# Engineering a Nanobody Against RNA Polymerase Subunit Sigma-24

The binder covers a helical surface of RNA polymerase subunit sigma-24 from Cytophagales, where aromatic and aliphatic side chains lie beside a histidine and several acidic residues. All structures here are computed models, and the outcomes are predictions drawn from them, not measurements.

Target sequence: MDEIQLWTAFQSGDEEAYTKLYQLHIRAMYRYGMSLVAASEAFVLDCVHDVFTEIWVKRTRLTTPTSVRHYLLKALKIRIIHLLERKEHPFQSLTETDYDALWTEPNDLELLEELEAVNSRKERLLRLIAQLPPRQQEALKLRFVENMNYNQIGDVMDVNHQSAKNLVFRAVEKLRGWVILPFLTFFIFFMNK

Starting nanobody sequence: QVQLVESGGALVQPGGSLRLSCAASGFSFMILSMRWYRQAPGKEREWVAAIYDFGNIATYEDSVKGRFTISRDDARNTVYLQMNSLKPEDTAVYYCAAWGFFLGRIPAGAGPLFHWGQGTQVTVSS

In silico complex, binder last:
Amino acid sequence: MDEIQLWTAFQSGDEEAYTKLYQLHIRAMYRYGMSLVAASEAFVLDCVHDVFTEIWVKRTRLTTPTSVRHYLLKALKIRIIHLLERKEHPFQSLTETDYDALWTEPNDLELLEELEAVNSRKERLLRLIAQLPPRQQEALKLRFVENMNYNQIGDVMDVNHQSAKNLVFRAVEKLRGWVILPFLTFFIFFMNK
Amino acid sequence: QVQLVESGGALVQPGGSLRLSCAASGFSFMILSMRWYRQAPGKEREWVAAIYDFGNIATYEDSVKGRFTISRDDARNTVYLQMNSLKPEDTAVYYCAAWGFFLGRIPAGAGPLFHWGQGTQVTVSS
Repeated sequence: MDEIQLWTAFQSGDEEAYTKLYQLHIRAMYRYGMSLVAASEAFVLDCVHDVFTEIWVKRTRLTTPTSVRHYLLKALKIRIIHLLERKEHPFQSLTETDYDALWTEPNDLELLEELEAVNSRKERLLRLIAQLPPRQQEALKLRFVENMNYNQIGDVMDVNHQSAKNLVFRAVEKLRGWVILPFLTFFIFFMNK
Repeated sequence: QVQLVESGGALVQPGGSLRLSCAASGFSFMILSMRWYRQAPGKEREWVAAIYDFGNIATYEDSVKGRFTISRDDARNTVYLQMNSLKPEDTAVYYCAAWGFFLGRIPAGAGPLFHWGQGTQVTVSS
């Protein structure tokens, strides 16, 4: 795989390698960012560009990640959450739109296609999470990435404590139906770091 | 290095249409987004529209939605702003901007570099 070679070249100031890293990852970062929060496309793309600006500025001080894709998705999540907590760009909630009603259950072929390009167990789990109903994705990320309790999740999502708990439970149960339990345990440990 | 040349500004009657062009040159790499801004007399410069390289996603300021359309022609390295149903409050100098750090060196501690054109005057008056 040339991705670690691209990362090393980018750290040395190779602008073509930097551009290739962007081209390889922009689709996944966009999809993840749009699923993470109810935000405009422009907000998510600006956050992606902020991530790429930051890694360029800090390029000589970065370590080589075990997975470039995971590193970039994590960096995007941290950037989005940072801006939302500081309210520097007021979040326009996807108010009253029921994105769960637009969701359809993936079949086995669709799941296989999502996993074909991914060799890491962690990245496979992240791909499966992206297939969840949007509110289940959000609740799961608030619970395990933001380390929120169910009352806090309920406040963020405008649902009561029990509904927040049920969203997380349904998310976990759906993942269990798609993957072996060890993958879910592995995800929880990596997402909480 | 990067050169942005706006054109197409004119005097037009209310309800009329104009198409602004922004020709870009001097690239070393890709531009991440192209944007239009405007500045009316006595007002601060405001964002109007942006188009991103990813998916040709376009976004607009609320007051121009449905009337203005931003597009890009990568073969000509040109971004357009099609302005329809023009109103007197659209009167302004329109500026093209390129947002990108692949067009040369990025200074330490600086964010993405905006490259600005000189602007083109749009006047909507009867």

Residues are numbered sequentially along each chain, not by an antibody scheme. Initially, the binder's CDR1 meets target Tyr22, Asp46 and His49, CDR2 covers a patch that includes Tyr30, Ala42 and Leu45, and CDR3 reaches Tyr18, His49 and Phe52. Each variant is made from and compared with the best design so far, called the template.

Variant 1. Phenylalanine stands in place of Thr59, a CDR2 residue resting against target Ala42. For this binder, predicted association is disfavored relative to the template. No reliable complex emerges, but the ring may be too large for the space beside Ala42.

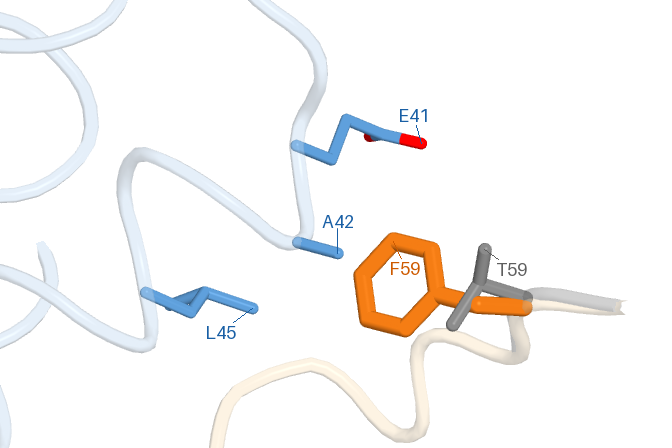
Phenylalanine (orange) in place of binder Thr59 (gray), overlaid on the template's pose, with target Glu41, Ala42 and Leu45 in blue. Throughout, dashed lines are the polar contacts of just the one model drawn; the description keeps to bonds found in a majority of the models.

Variant 2. Phenylalanine takes the place of CDR2 Tyr52, which lies against target Ala42, Leu45, Asp46 and His49 and hydrogen-bonds to Asp46. The predicted effect is that binding gets weaker. The binder's placement is uncertain, but because only a hydroxyl is removed, loss of the bond to Asp46 is a likely cause.

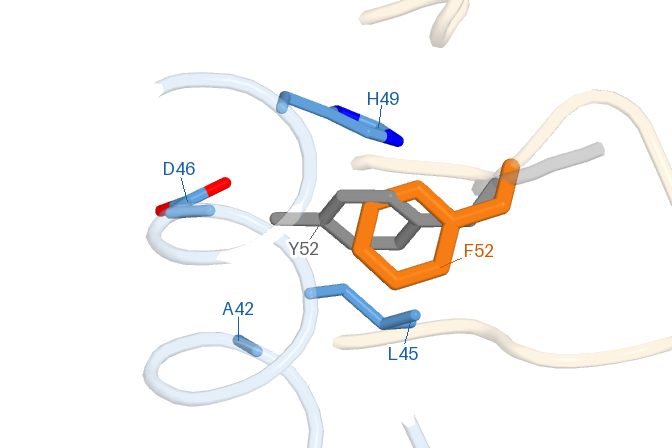
Phenylalanine in place of Tyr52, overlaid on the template's pose beside target Ala42, Leu45, Asp46 and His49.

Variant 3. Leucine in place of Thr59 alters the side chain facing target Ala42. This variant shows poorer predicted binding and has no dependable pose. Since leucine and phenylalanine are both larger and less polar than threonine, the site appears to prefer something small or polar.

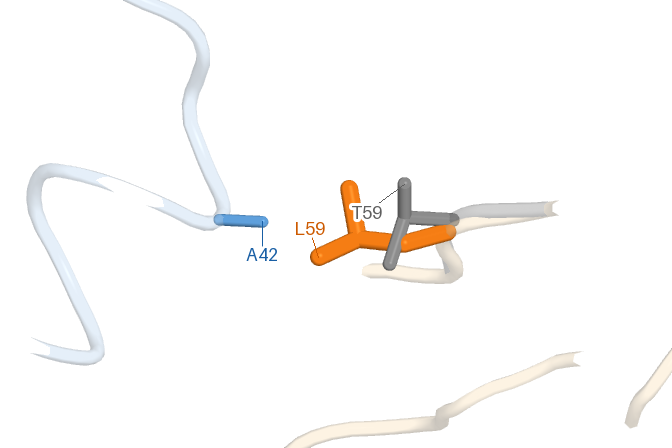
Leucine in place of Thr59, overlaid on the template's pose beside target Ala42.

Variant 4. This binder has asparagine in place of Asp53, alanine in place of Phe54 and proline in place of Ala110. Only Phe54, in CDR2, has steady contacts, with target Ile26, Arg27, Tyr30 and Leu45. Modeled association is less favorable than the template's, and the binder cannot be placed confidently. Removing the ring plausibly leaves that patch uncovered, although the other mutations may contribute.

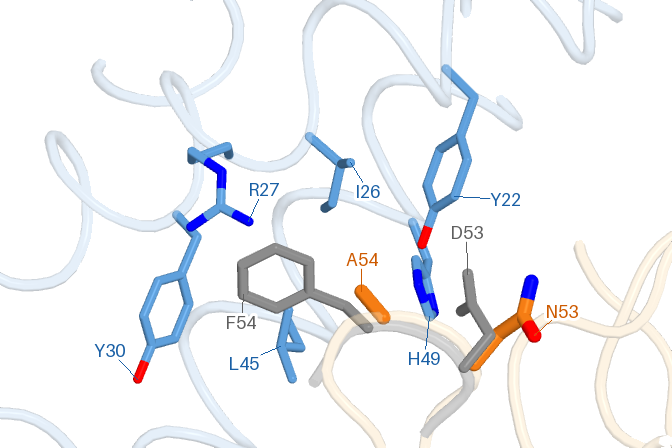
Alanine in place of Phe54 and asparagine in place of Asp53, overlaid near target Tyr22, Ile26, Tyr30 and Leu45.

Variant 5. Aspartate in place of Phe54 changes only the residue covering target Ile26, Arg27, Tyr30 and Leu45. Binding is expected to weaken. The new contacts are unresolved, but a short, charged side chain probably suits this largely nonpolar patch poorly, even with Arg27 nearby.

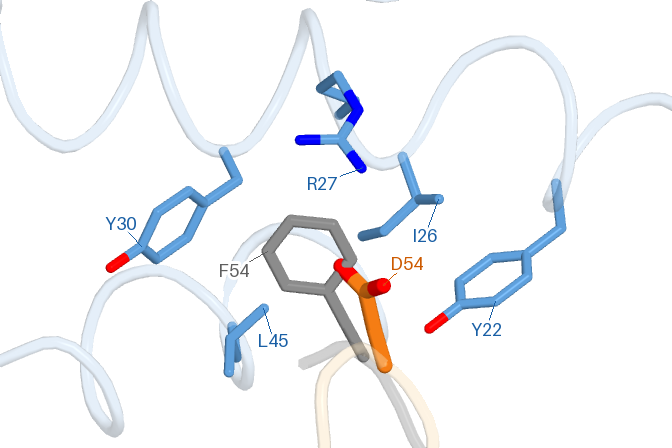
Aspartate in place of Phe54, overlaid on the template's pose beside target Ile26, Arg27, Tyr30 and Leu45.

Variant 6. Glutamine stands in place of Leu103, a CDR3 residue with no lasting target contact. The variant shows far better predicted binding and becomes the template. The binder shifts, Gln103 grazes target Glu15, and binder Phe102 loses its packing against Tyr18. These contacts do not explain so large a gain; perhaps a polar residue lets the loop settle differently.

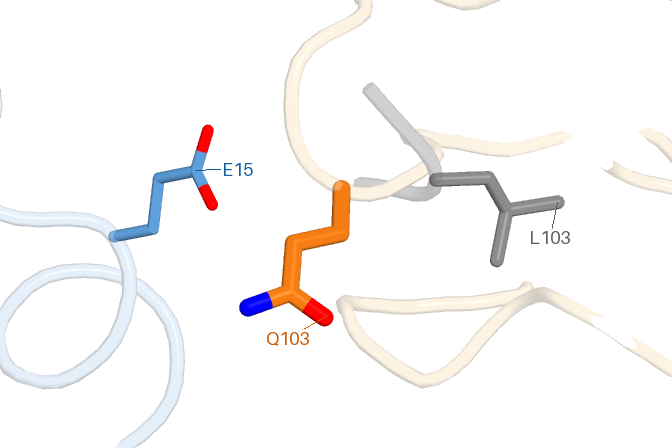
Glutamine in place of Leu103 near target Glu15, with the old binder overlaid on the new pose.

Variant 7. Proline takes the place of CDR1 Phe29, which now touches target Glu15 and Tyr18. Predicted association is on par with the template, which is retained. The pose shifts and Pro29 meets Thr19, suggesting that an aromatic ring is dispensable here.

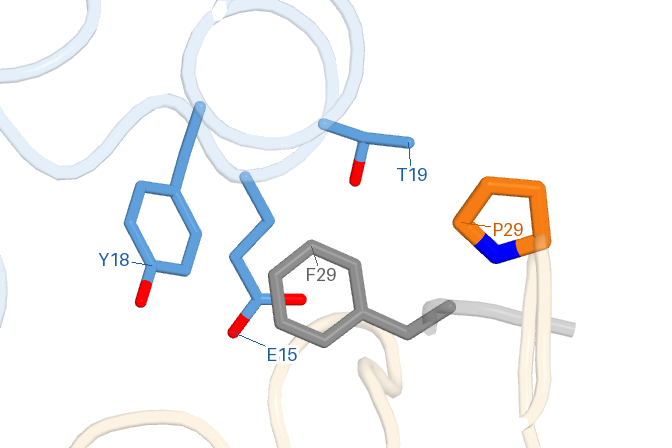
Proline in place of Phe29, with target Glu15, Tyr18 and Thr19.

Variant 8. Arginine stands in place of CDR3 Trp99, which has no consistent contact in the current pose. The predicted effect is stronger binding, and the mutation is carried forward. Arg99 forms a salt bridge with target Asp50, lies against His49, and hydrogen-bonds to the His49 backbone and to Thr53. This polar network apparently outweighs the lost contact between binder Ile57 and target Leu45.

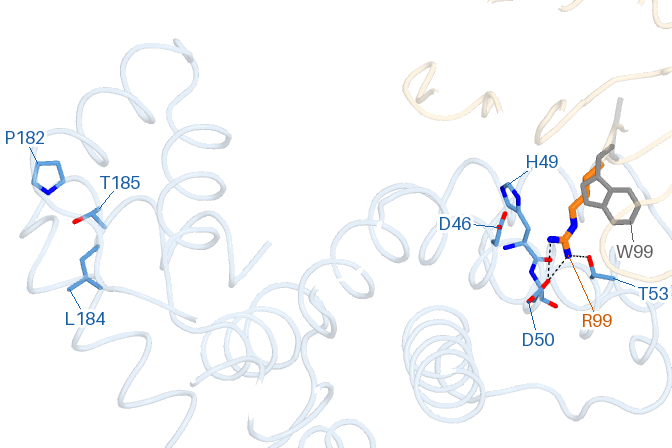
Arginine in place of Trp99, with target residues including Asp46, His49, Asp50 and Thr53.

Variant 9. The mutations are serine in place of Met30, aspartate in place of Phe54 and alanine in place of Ile106. In the template, Met30 touches target Tyr22 and Thr19, Phe54 covers the patch around Ile26, and Ile106 meets Trp56. The variant shows far poorer computed binding, with no trustworthy pose. Each CDR loses a hydrophobic side chain; Asp54 is suspect from variant 5, but its share cannot be separated.

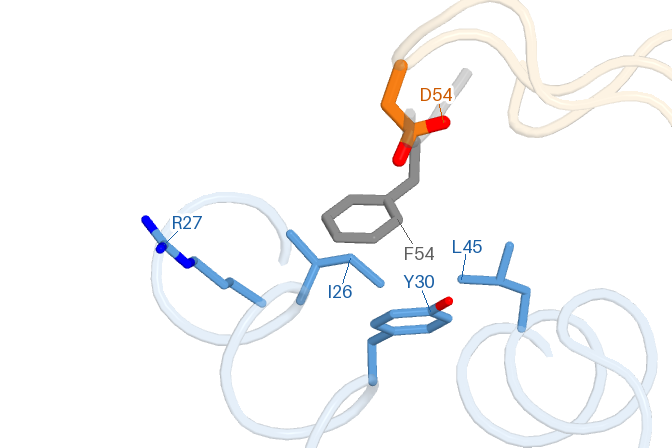
Aspartate in place of Phe54, overlaid near target Ile26, Arg27, Tyr30 and Leu45.

Variant 10. This binder carries histidine in place of Phe29, glutamate in place of Ile57 and tyrosine in place of Gly104. Phe29 and, faintly, Gly104 touch target Glu15, while Ile57 meets Tyr30 and Glu41. Modeled association is about level with the template, which stays. His29 and Tyr104 hydrogen-bond to Glu15. Tyr104 and Phe102 take over from binder Ile106 against target Trp56, and Phe102 also engages Glu15 and Tyr18. Repulsion between Glu57 and target Glu41 may offset these additions.

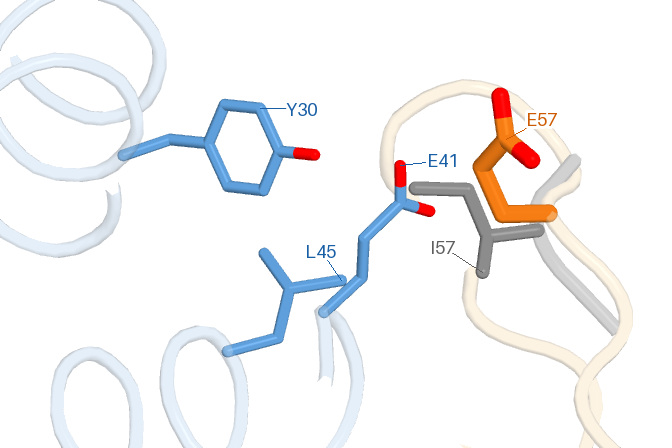
Glutamate in place of Ile57, with target Tyr30, Glu41 and Leu45.

Variant 11. Asparagine takes the place of CDR1 Arg35, the salt-bridge partner of target Asp46. Binding is expected to be neither stronger nor weaker, and arginine is kept. Asn35 makes no steady contact, while binder Ile57 regains target Leu45. The bridge may contribute little overall, as is common when charged groups must shed water to pair.

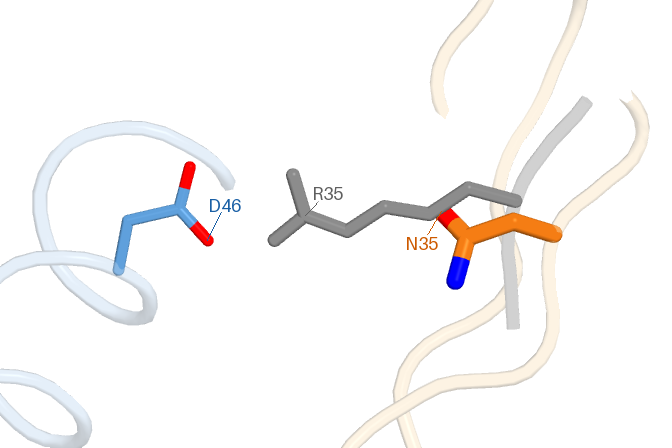
Asparagine in place of Arg35, with target Asp46.

Variant 12. Leucine stands in place of CDR3 Phe102, which only brushes target Glu15. The variant shows essentially unchanged predicted binding and is not adopted. Leu102 is equally peripheral, which probably explains the tolerance, and binder Ile106 gains contact with target Val57.

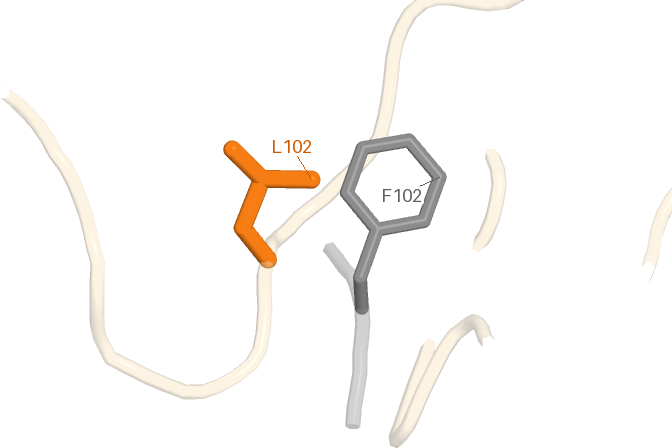
Leucine in place of Phe102, with no target residue close enough to draw.

Variant 13. Leucine in place of Phe54 presents an aliphatic side chain where the ring meets target Ile26, Arg27, Tyr30 and Leu45. Predicted association is disfavored relative to the template. Yet Leu54 reaches the same residues, and binder Asp53 gains hydrogen bonds to Tyr22 and His49. The contacts alone do not explain the decline; a broad, flat ring may simply fill the patch better.

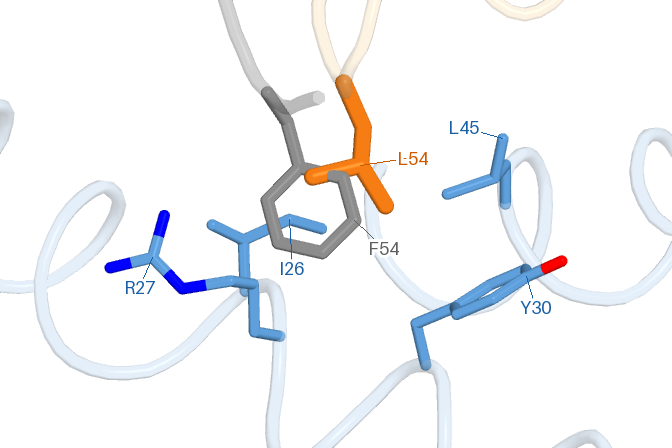
Leucine in place of Phe54, with target Ile26, Arg27, Tyr30 and Leu45.

Variant 14. The mutations are proline in place of Tyr52, tyrosine in place of Asp53 and serine in place of Arg105. Only Tyr52 steadily engages the target, at Ala42, Leu45, Asp46 and His49. The predicted effect is much weaker binding, without a credible pose. Losing Tyr52 is a plausible cause, and proline may distort CDR2, but the mutations cannot be judged individually.

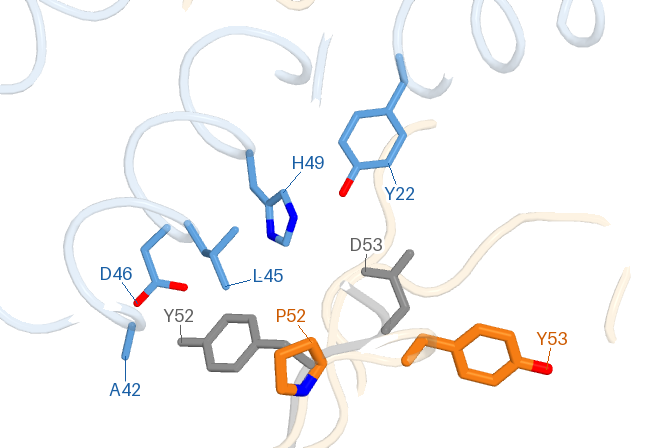
Proline in place of Tyr52 and tyrosine in place of Asp53, overlaid near target Tyr22, Ala42, Leu45, Asp46 and His49.

Variant 15. This binder has proline in place of both Phe29 and Leu32, and tryptophan in place of Arg99. Phe29 touches target Glu15, Leu32 meets Tyr22 and His49, and Arg99 bonds with His49, Asp50 and Thr53. The variant shows better predicted binding and becomes the template. In a shifted pose, Pro29 meets Thr19 and Pro32 meets Tyr22, while binder Ile57 leaves Tyr30. Trp99 nestles against Tyr22, His49 and Phe52 and hydrogen-bonds to Thr53. The sequence differs from variant 7 only by Pro32, suggesting that in this background the compact proline helps tryptophan reach the aromatic cluster.

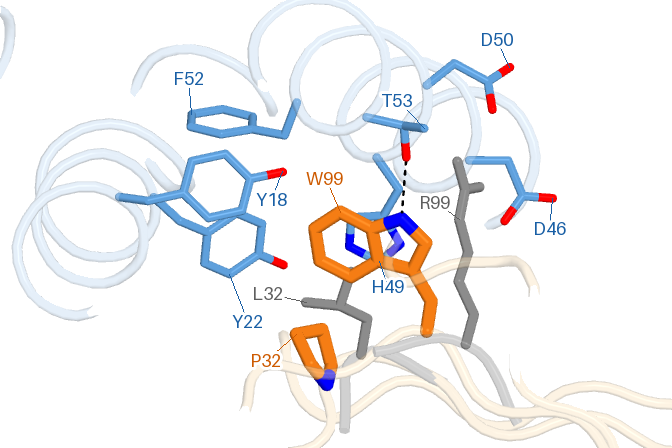
Tryptophan in place of Arg99 and proline in place of Leu32, with target residues including Tyr22, His49, Phe52 and Thr53.

Variant 16. Phenylalanine takes the place of CDR3 Leu113, which just reaches target Thr53. Computed association is on par with the template, so leucine remains. Phe113 lies against Thr53 and Val57, but extra packing here seems to add little.

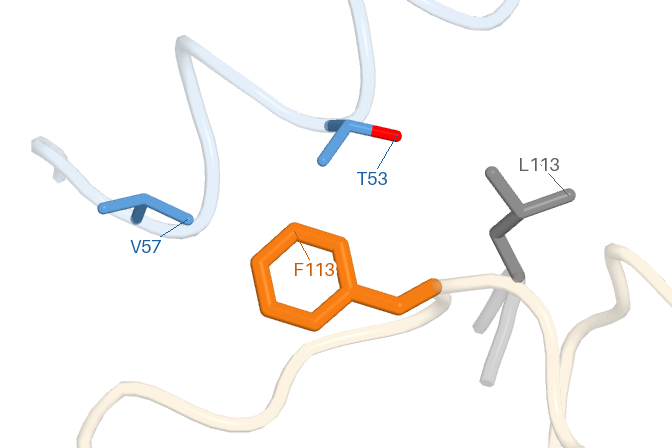
Phenylalanine in place of Leu113, with target Thr53 and Val57.

Variant 17. The binder carries methionine in place of Ser33, aspartate in place of Trp99 and leucine in place of Phe101. Ser33 grazes target His49, Trp99 occupies the aromatic cluster, and Phe101 touches Tyr18, Thr19 and Tyr22. Binding is expected to be far weaker. Met33 meets His49, and Leu101 keeps Tyr18 and Tyr22 while adding a backbone hydrogen bond to Thr53, but Asp99 finds no steady partner. The pose shifts, breaking the Arg35 salt bridge, reducing Tyr52 packing and bringing binder Arg105 near the like-charged target Arg79. Together, the mutations appear to unsettle the wider interface.

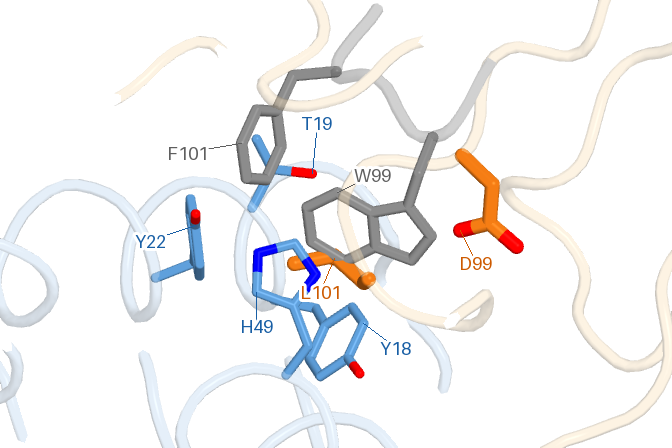
Leucine in place of Phe101 and aspartate in place of Trp99, shown in the new pose with target Tyr18, Thr19, Tyr22 and His49.

Variant 18. Serine stands in place of Tyr52, which still contacts target Ala42, Leu45, Asp46 and His49. The variant shows far poorer predicted binding and cannot be positioned reliably. Serine keeps a hydroxyl but is probably too short to reach Asp46 or cover its neighbors. With variant 2, this suggests that both ring and hydroxyl matter.

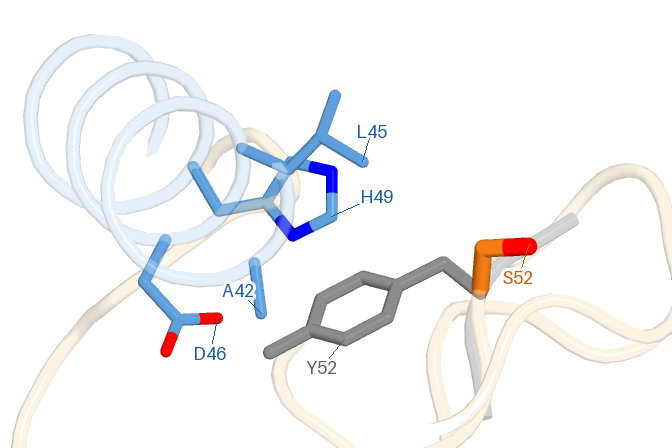
Serine in place of Tyr52, overlaid on the template's pose beside target Ala42, Leu45, Asp46 and His49.

The best design overall is variant 15, with proline in place of the original Phe29 and Leu32 and glutamine in place of Leu103. Its predicted binding is far better than that of the starting nanobody, although confidence in its modeled interface is only moderate.

Final sequence: QVQLVESGGALVQPGGSLRLSCAASGFSPMIPSMRWYRQAPGKEREWVAAIYDFGNIATYEDSVKGRFTISRDDARNTVYLQMNSLKPEDTAVYYCAAWGFFQGRIPAGAGPLFHWGQGTQVTVSS

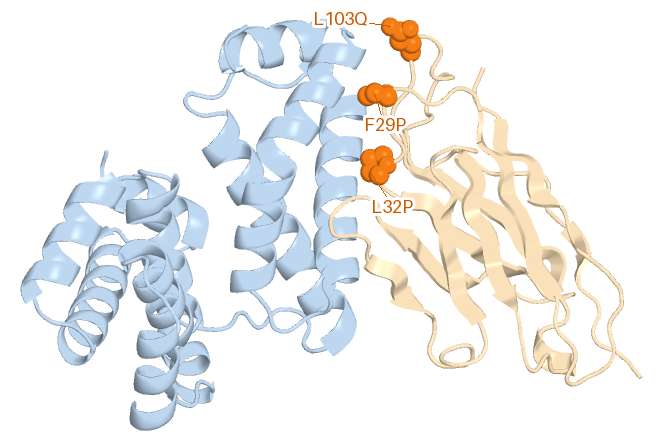
The final complex, with the target pale blue, the binder pale orange and side chains that differ from the start as orange spheres.

For this target, the predictions favor an interface carried by aromatic side chains. In CDR2, Tyr52 supplies a ring against target Leu45 and His49 and a hydroxyl for Asp46, Phe54 covers the patch around Ile26 and Tyr30, and the small Thr59 fits beside Ala42. In CDR3, Trp99 and Phe101 together engage target Tyr18, Tyr22, His49 and Phe52. Position 99 depends on context: arginine is preferred with the original CDR1, but tryptophan combined with Pro29 and Pro32 ranks higher still. Glutamine is favored over leucine at position 103 despite scant contact.

The predictions argue against shrinking binder residues 52 or 54, placing aspartate at 54, putting bulky hydrophobic groups at 59 and, less certainly, removing the rings at 99 and 101. Positions 35, 102 and 113 tolerate the mutations tried, with no predicted gain.